The binder covered a largely polar, charged face of the target, where the ends of several helices meet the loops between them. An arginine stood near its centre with acidic residues close by, and a small greasy patch lay towards one edge. The target was the VapC45 PIN-like domain-containing protein from Hyphomicrobiales, and the sequence shown may be only one domain of it. The binder was an antibody Fv, a paired heavy and light variable domain.

Target sequence: MKLLFDNNVSPKVARAIGQLLDEGDVSVPLREKFSQSTRDVEWITALGSEGGWAVISGDLRITKNKGERLAWLSTDLVGFFMEPALARLSPREQTARLLLKLPDIETQISLISGPALFSLPIGNNSRLKQI

Starting binder, heavy then light chain: VH: QVQLQQSGAELVKPGASVKLSCKASGYDFTASITYWVKQRPGQGLEWIGEIIQKVDYANFNEKFKSKATLTVDKSSSTAYMQLSSLTSEDSAVYYCTRGSSFEYWGQGTLVTVSA VL: DIQMTQSPASLSVSVGETVTITCRASENIGIGLAWYQQKQGKSPQLLVYAVSNLADGVPSRFSGSGSGTQYSLKINSLQSEDFGSYYCQHHDNYSSTFGGGTKLEIK

Computed backbone of the complex, before any changes:
């Protein structure tokens, strides 16, 4: 499993999650793979061309902006977009919540051939909702 | 190497339309965004808009939404901008650019609108 | 839309002087700020991206700084090849706006 965290998620969260993944799995902050000035549609397109990536994002605007959503839907990416309540938590609390959600995230990645966009709610027992 | 070659100068009459081209090489055209910039003589730079080549989707500066149309031909790696209902205010050099920080610029196309 | 107010509009200076050009954004733009140089009769060229990163081949006498709504380009020890026009630009996923430009003339 290859996870990329967008620039709206602290790199500390991505690195902490990465330390707890299975051997061979990776967790990468966006800014370690792409320039800070890279447009969303550009990294979406590049990851889609590489294949095998899933994305955790703190930016729901990607799911609503027409150009960004169209770019996503042109790839095989599976994305998990934090709802505002989750996106506002501290990096420590975000990490804790994301660790509890990882089994559900891994299940969706294994079951779904993208493109797909899911919301990540703050509740620990809340179901992932396709959007 | 990345190159953007723009079409030659245009002399056109008021009320006409013109279609400018920007032929790209040295990069993955389909995976990129092409930006268009206007510069009137002795004036500054204005962003006209952009096209996301992968999905043929254009975003515009509101000022130019009714003036400019952006298209691409993926098979020839060429982006196009059509300017309609030309007036003297449209006399300018028009640039195409690429890269998230506008790293690469075409040489510009001079459009002159003259009665 | 975000507005970029660039100052001064023009500047007449001597070789060897230090120049500062400023841009003010109408709202917080974070790191989405670049600077361009345009020599007469040529296309603009990127100088600085993401506020403070020099583009390849740009001399170290150029530097960018700023945060929030206030940004600056500084040219230390001006050289004769530095005259021309300078533009700031805000560019993000949603908008792109240039400043009005600064014409730098050598006295």
């Amino acid at each position: 499993m290859k996870l990329l965290f967008d620039n709206n998620v602290s790199p500390k969260v991505a690195r902490a999650i990465g330390q707890l993944l299975d051997e061979g799995d990776v967790s990468v902050p966006l800014r370690e793979k792409f320039s800070q000035s890279t447009r969303d549609v550009e990294w979406i397109t590049a990851l889609g061309s590489e294949g095998g990536w899933a994305v955790i994002s703190g930016d729901l605007r990607i799911t609503k902006n027409k150009g960004e959503r169209l770019a996503w839907l042109s790839t095989d990416l599976v994305g998990f977009f934090m709802e505002p309540a989750l996106a506002r938590l501290s990096p420590r609390e975000q990490t804790a919540r994301l660790l509890l959600k990882l089994p559900d995230i891994e299940t969706q990645i294994s079951l779904i051939s993208g493109p797909a966009l899911f919301s990540l709610p703050i509740g620990n027992n809340s179901r992932l909702k396709q959007i | 190497q990345v190159q953007l070659q723009q079409s030659g100068a245009e002399l056109v009459k008021p009320g006409a339309s013109v279609k400018l081209s920007c032929k790209a090489s040295g990069y993955d055209f389909t995976a990129s965004i092409t930006y268009w910039v206007k510069q009137r003589p002795g004036q500054g730079l204005e962003w006209i808009g952009e096209i996301i080549q992968k999905v043929d989707y254009a975003n515009f500066n509101e000022k130019f939404k009714s003036k400019a149309t952006l298209t691409v031909d993926k098979s020839s790696s060429t982006a196009y901008m059509q300017l309609s209902s030309l007036t003297s205010e449209d006399s300018a050099v028009y640039y195409c650019t690429r890269g998230s920080s506008f790293e690469y610029w075409g040489q510009g196309t001079l459009v002159t609108v003259s009665a | 839309d975000i507005q970029m107010t660039q100052s001064p509009a023009s500047l007449s200076v001597s070789v060897g002087e230090t120049v500062t050009i400023t841009c003010r954004a109408s709202e917080n733009i974070g790191i989405g700020l670049a600077w361009y140089q345009q020599k007469q009769g040529k296309s603009p060229q990127l100088l600085v991206y993401a506020v403070s990163n020099l583009a390849d081949g740009v001399p170290s006498r150029f530097s960018g700084s700023g945060s929030g709504t206030q940004y600056s380009l500084k040219i230390n020890s001006l050289q004769s090849e530095d005259f021309g026009s300078y533009y700031c630009q805000h560019h993000d996923n949603y908008s792109s706006t240039f400043g009005g430009g600064t014409k730098l003339e050598i006295k």

Binder residues carry the prefix H: (heavy) or L: (light), and residues without a prefix belong to the target. Numbering is sequential along each chain. Computation, not experiment, supplied both the structures and the verdicts on whether a change strengthened, weakened or preserved binding.

In the starting model, H:Glu50 formed a salt bridge with Arg39, the central arginine, and H:Tyr35 and L:Asn93 hydrogen-bonded to it. H:Ile52, H:Val55 and H:Tyr57 covered Val41, Gly67 and Leu70. This binder was the first reference, and each design below was compared with the reference of its moment.

### H:Y57A + L:Y49L + L:Y94I

Provided H:Y57A + L:Y49L + L:Y94I was present, the binder's hold on the target was predicted to loosen greatly, so the reference stayed. H:Tyr57 (CDR-H2) had lain against Lys66, Gly67 and Leu70, and L:Tyr94 (CDR-L3) against Arg61, Asn65 and Glu68. L:Tyr49, in the framework, had only grazed Ser35 and Ser37. None of the new side chains could be placed reliably. Losing three aromatic rings probably cost contact surface, but the design could not say which loss mattered most.

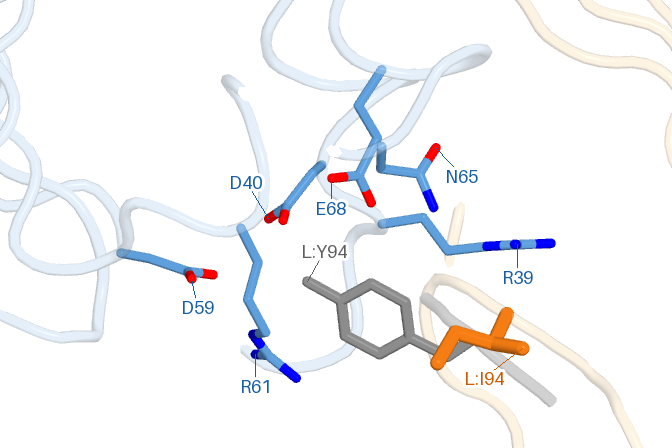
Close-up of L:Y94I near Arg61, Asn65 and Glu68, with the old side chain in gray, the new one in orange and target residues in blue. Here and below, any dashes link polar atoms that lie close in one sampled model; only those that persist from model to model count as bonds in the text.

### H:I52F + H:G99H

The H:I52F + H:G99H form of the binder was predicted to grip the target far less tightly, and it was not carried forward. H:Ile52 (CDR-H2) had covered Val41 and Gly67, while H:Gly99 (CDR-H3) had sat near Glu42 with little contact. Neither replacement settled into a trustworthy position. Both were much bulkier than the originals, so crowding is a reasonable inference, though the two were never separated.

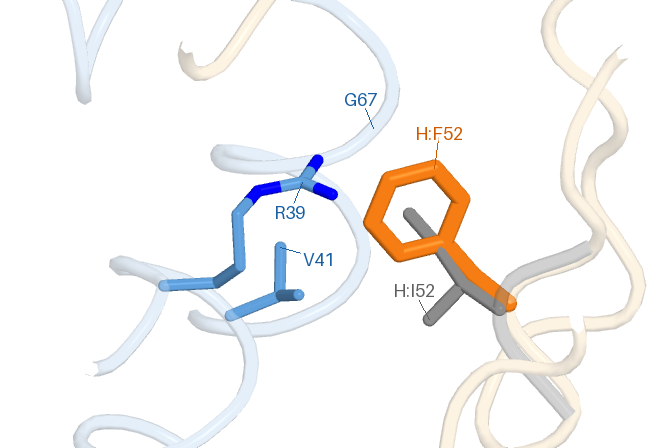
Close-up of H:I52F, laid onto the earlier design's pose, with Arg39, Val41 and Gly67.

### H:K54Y

Introduced into the reference, H:K54Y was predicted to be a roughly neutral change for binding, and the reference was kept. H:Lys54 (CDR-H2) had rested on Ser74, and the tyrosine reached both Ser74 and Thr45. Meanwhile, the backbone hydrogen bond from L:Asp92 to Arg39 disappeared. The gain and the loss may have offset each other.

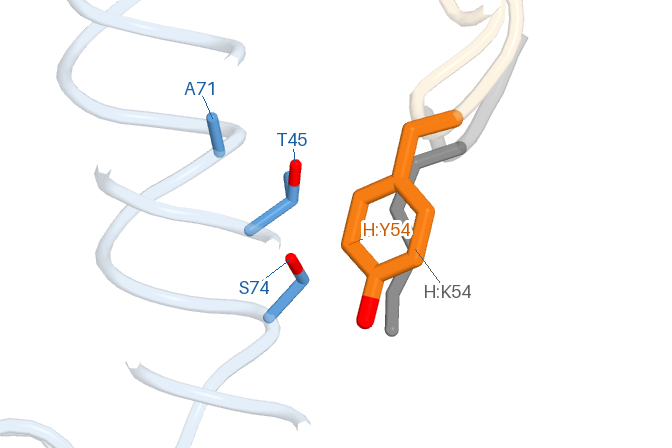
Close-up of H:K54Y with Thr45, Ala71 and Ser74.

### H:A31L + H:I33V + H:K54R

Provided H:A31L + H:I33V + H:K54R was present, the binder's hold on the target was predicted to tighten, and this design became the reference. In CDR-H1, H:Leu31 now covered Thr45 and Ser49, where alanine had made only slight contact, while H:Val33 touched Arg39, Val41 and Glu42 more lightly than isoleucine had. H:Arg54 lay against Thr45 and Ser74 and hydrogen-bonded to the side chain and backbone of Ser74. H:Ser100 also gained a hydrogen bond to the backbone of Arg39, although L:Asn93 lost its side-chain bond to Arg39 and L:Tyr94 its packing on Arg61. Longer side chains at 31 and 54 plausibly helped, but the three replacements were tested only together.

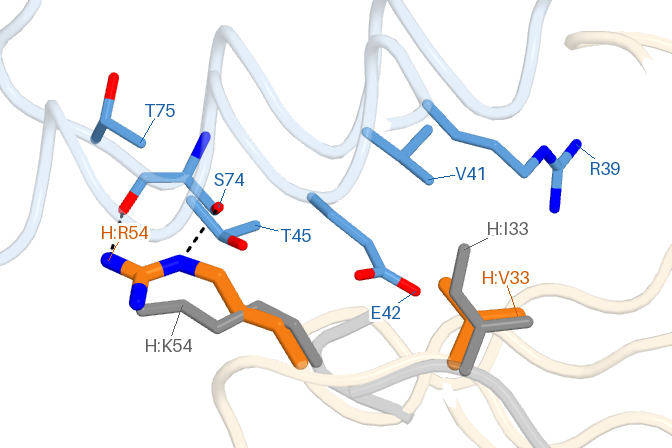
Close-up of H:K54R and H:I33V with Arg39, Val41, Glu42, Thr45 and Ser74.

### L:D92Q

The L:D92Q form of the binder was predicted to grip the target far less tightly, so the reference was unchanged. L:Asp92 (CDR-L3) had met Arg39 through a backbone hydrogen bond, and no dependable position was found for the glutamine. Because that bond did not involve the side chain, its loss does not directly explain the result. Removing a negative charge near a positively charged arginine is one possible reason.

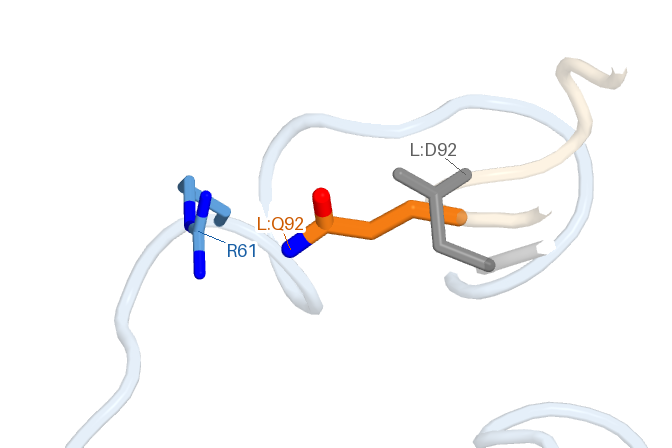
Close-up of L:D92Q with Arg61.

### H:G99N + L:Y49V + L:Y94F

Introduced into the reference, H:G99N + L:Y49V + L:Y94F was predicted to be a severe setback for binding, and it was set aside. Yet much of the modelled contact survived: H:Asn99 lay against Glu42, L:Phe94 covered Arg61 and Asn65, and L:Val49 still brushed Ser37. H:Ser100 gained a hydrogen bond to the backbone of Ser37, while H:Ser101 lost its bond to that residue. These contacts do not account for so large a drop.

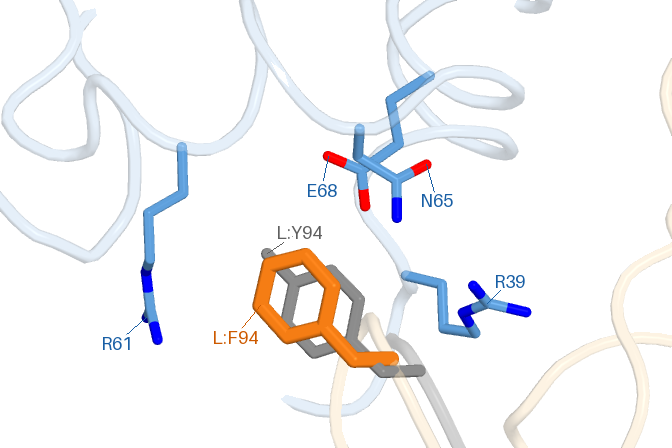
Close-up of L:Y94F with Arg39, Arg61, Asn65 and Glu68.

### H:V33T + H:Y35W + H:R54T

Provided H:V33T + H:Y35W + H:R54T was present, the binder's hold on the target was predicted to loosen greatly, and the reference stood. H:Tyr35 (CDR-H1) had hydrogen-bonded to Arg39, and H:Arg54 had bonded to Ser74 and covered Thr45. H:Val33 had contributed only light contact. The model could not position any of the three new residues with confidence. Threonine is too short to replace arginine's reach, a likely part of the loss, but the shares of the three remain unknown.

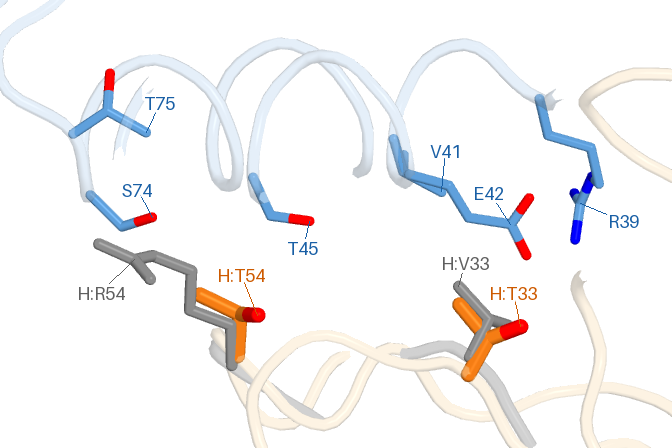
Close-up of H:R54T and H:V33T with Arg39, Val41, Glu42, Thr45 and Ser74.

### H:V55H

The H:V55H form of the binder was predicted to grip the target far less tightly, and it was dropped. H:Val55 (CDR-H2) had packed against Leu70, one greasy side chain on another. The histidine had no well-defined place in the model. A larger, more polar ring was probably a poor partner for leucine.

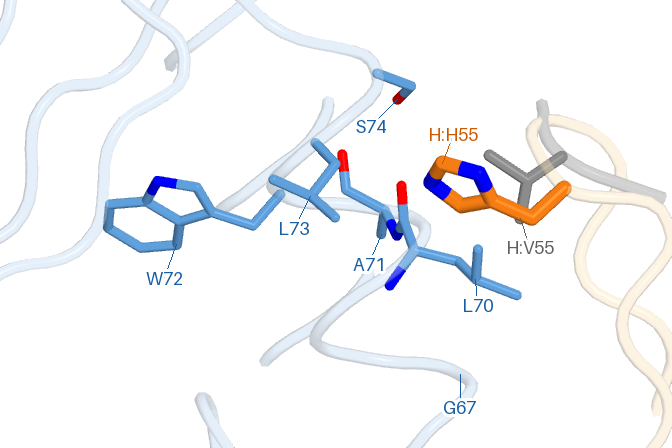
Close-up of H:V55H, laid onto the earlier design's pose, with Gly67, Leu70, Ala71 and Ser74.

### L:N93V + L:Y94S

Introduced into the reference, L:N93V + L:Y94S was predicted to be a severe setback for binding, and the reference was retained. L:Asn93 (CDR-L3) had bonded to Arg39 through its backbone and to Asp40 through its side chain, while L:Tyr94 had covered Asn65. Neither new residue was placed with certainty. Valine's side chain cannot hydrogen-bond and serine is far smaller than tyrosine, so both changes may have contributed.

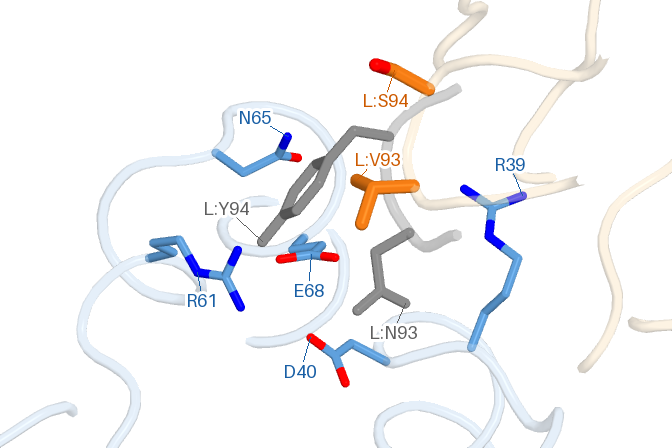
Close-up of L:N93V and L:Y94S with Arg39, Asp40, Arg61, Asn65 and Glu68.

### L:D92Y

Provided L:D92Y was present, the binder's hold on the target was predicted to loosen greatly, leaving the reference as it was. The starting contact was again the backbone hydrogen bond from L:Asp92 to Arg39, and the tyrosine's position was too uncertain to interpret. Like glutamine, tyrosine lacks aspartate's negative charge, which fits the earlier inference without proving it.

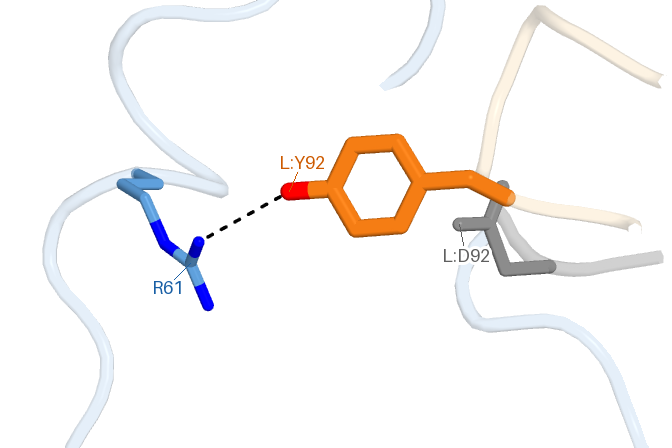
Close-up of L:D92Y with Arg61.

### L:G32Y

The L:G32Y form of the binder was predicted to grip the target more tightly, and it became the new reference. Residue 32 lies in CDR-L1 and had no lasting contact with the target as either glycine or tyrosine. The one recorded gain was elsewhere, where L:Tyr94 again covered Arg61. The benefit therefore seems indirect, perhaps through support of the neighbouring loops.

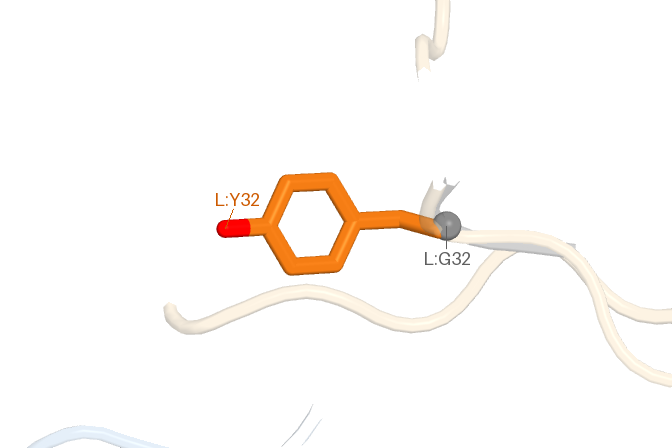
Close-up of L:G32Y, with no target residue near enough to be drawn.

### H:I52L + H:S100N

Introduced into the reference, H:I52L + H:S100N was predicted to be a severe setback for binding, and it went no further. H:Leu52 kept the isoleucine's contacts with Val41 and Gly67. H:Ser100 (CDR-H3) had hydrogen-bonded to Glu42 and to the backbone of Arg39, whereas H:Asn100 made neither bond and only lay against Ser37 and Arg39. L:His91 and L:Asp92 also lost their contacts with Arg39, although L:Tyr94 gained a hydrogen bond to Asp59. The larger asparagine may have fitted poorly, but the pair was not split.

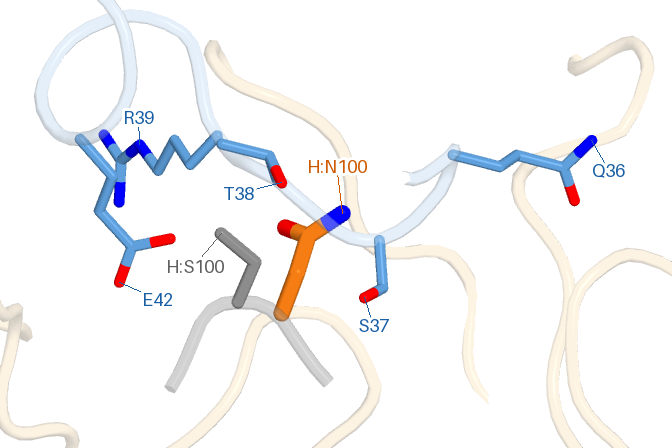
Close-up of H:S100N with Ser37, Thr38, Arg39 and Glu42.

### H:E50I + L:Y49G + L:Y94L

Provided H:E50I + L:Y49G + L:Y94L was present, the binder's hold on the target was predicted to loosen greatly, so the reference remained. H:Glu50 (CDR-H2) had formed the salt bridge with Arg39, L:Tyr94 had covered Arg61, and L:Tyr49 had barely met Ser35 and Ser37. All three replacements lacked a reliable modelled position. Isoleucine carries no charge to pair with arginine, a probable cost, though not one isolated here.

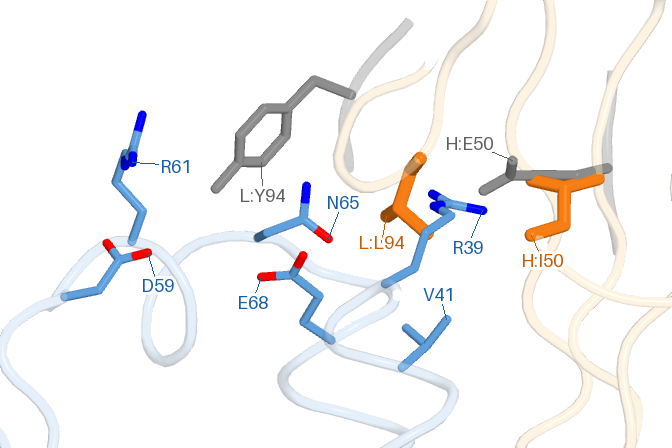
Close-up of L:Y94L and H:E50I, laid onto the earlier design's pose, with Arg39, Val41, Arg61 and Glu68.

### H:S100T

The H:S100T form of the binder was predicted to grip the target less tightly, and it was not adopted. H:Thr100 kept a side-chain hydrogen bond to Glu42 and lay against Ser37, Thr38 and Arg39. It lost the bond to the backbone of Arg39 and its own backbone bond to Glu42, and H:Ser101 lost its bond to Ser37. Even one added methyl group may have been too much bulk here.

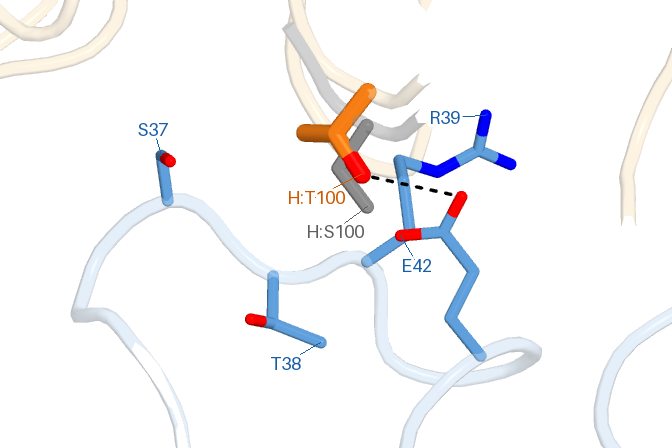
Close-up of H:S100T with Ser37, Thr38, Arg39 and Glu42.

### H:Q53P + L:V51A

Introduced into the reference, H:Q53P + L:V51A was predicted to be an improvement for binding, and the design became the reference. Neither position, in CDR-H2 and CDR-L2 respectively, had steady contact with the target before or after. Elsewhere, H:Ser32 and the backbone of H:Val33 gained hydrogen bonds to Glu42, while L:Asp92 lost its backbone bond to Arg39. Proline's stiffness may have steadied its loop, but the contacts do not show this, and the pair was not separated.

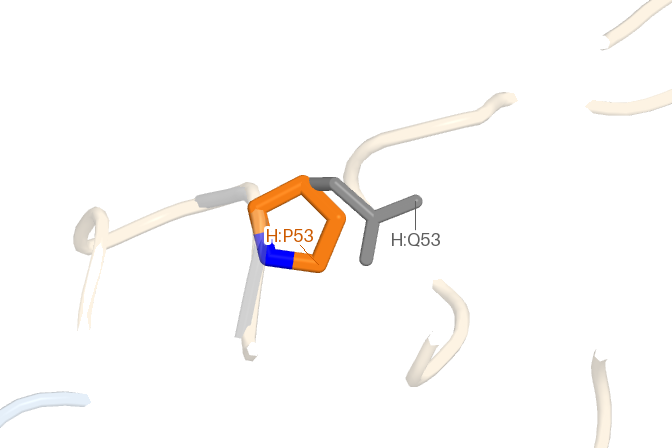
Close-up of H:Q53P, with no target residue near enough to be drawn.

### H:Y57A

Provided H:Y57A was present, the binder's hold on the target was predicted to loosen greatly, and the reference was kept. H:Tyr57 had covered Lys66, Gly67 and Leu70, whereas the alanine only skimmed Gly67 and Leu70. H:Ser32 also lost its hydrogen bond to Glu42. Made alone, this replacement suggested that the tyrosine's broad aromatic surface mattered in its own right.

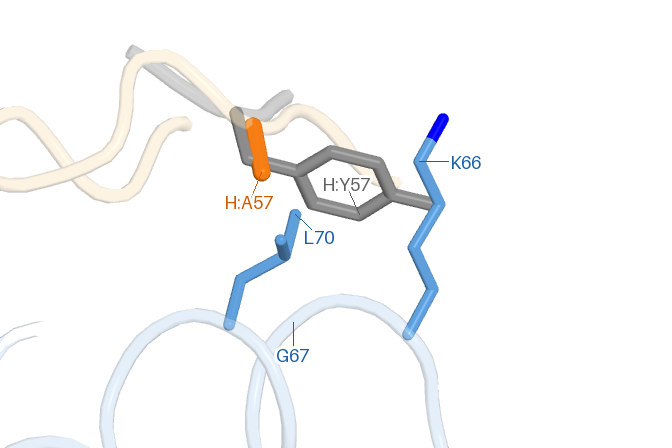
Close-up of H:Y57A with Lys66, Gly67 and Leu70.

### The best design

The best design overall was the one completed by H:Q53P + L:V51A. It also carried H:A31L, H:I33V, H:K54R and L:G32Y, and was predicted to bind far more tightly than the starting binder.

Final binder, heavy then light chain: VH: QVQLQQSGAELVKPGASVKLSCKASGYDFTLSVTYWVKQRPGQGLEWIGEIIPRVDYANFNEKFKSKATLTVDKSSSTAYMQLSSLTSEDSAVYYCTRGSSFEYWGQGTLVTVSA VL: DIQMTQSPASLSVSVGETVTITCRASENIGIYLAWYQQKQGKSPQLLVYAASNLADGVPSRFSGSGSGTQYSLKINSLQSEDFGSYYCQHHDNYSSTFGGGTKLEIK

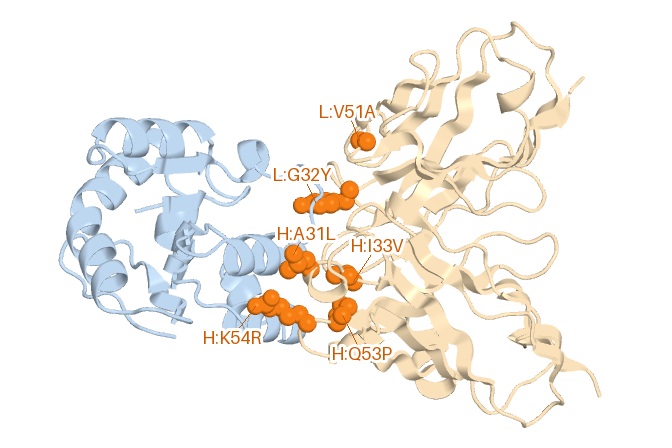
The whole final complex, with the target in pale blue, the binder in pale orange and the side chains that differ from the start as orange spheres.

### What this target wants from a binder

The predictions favored an acidic side chain at H:50 to pair with Arg39, although its loss was tested only alongside other changes. They favored aspartate at L:92 more firmly, since glutamine and tyrosine each failed alone, even though its side chain made no recorded contact.

Around Leu70, they favored a broad aromatic at H:57 and a small greasy residue at H:55, where alanine and histidine respectively did badly as single replacements. At H:100, near Arg39 and Glu42, serine was preferred: threonine alone was worse, and asparagine failed in a pair.

Near Thr45 and Ser74, a long side chain at H:54 looked suitable. Tyrosine roughly matched lysine, and arginine appeared in an improved trio with leucine at H:31. Asparagine at L:93 and tyrosine at L:94 were best kept, as were isoleucine at H:52 and glycine at H:99, but every test of these four was combined with another change.

The predictions advised against trimming the aromatic at H:57, adding bulk at H:100 or removing the charge at L:92. They also suggested looking beyond direct contacts, since L:G32Y helped without touching the target.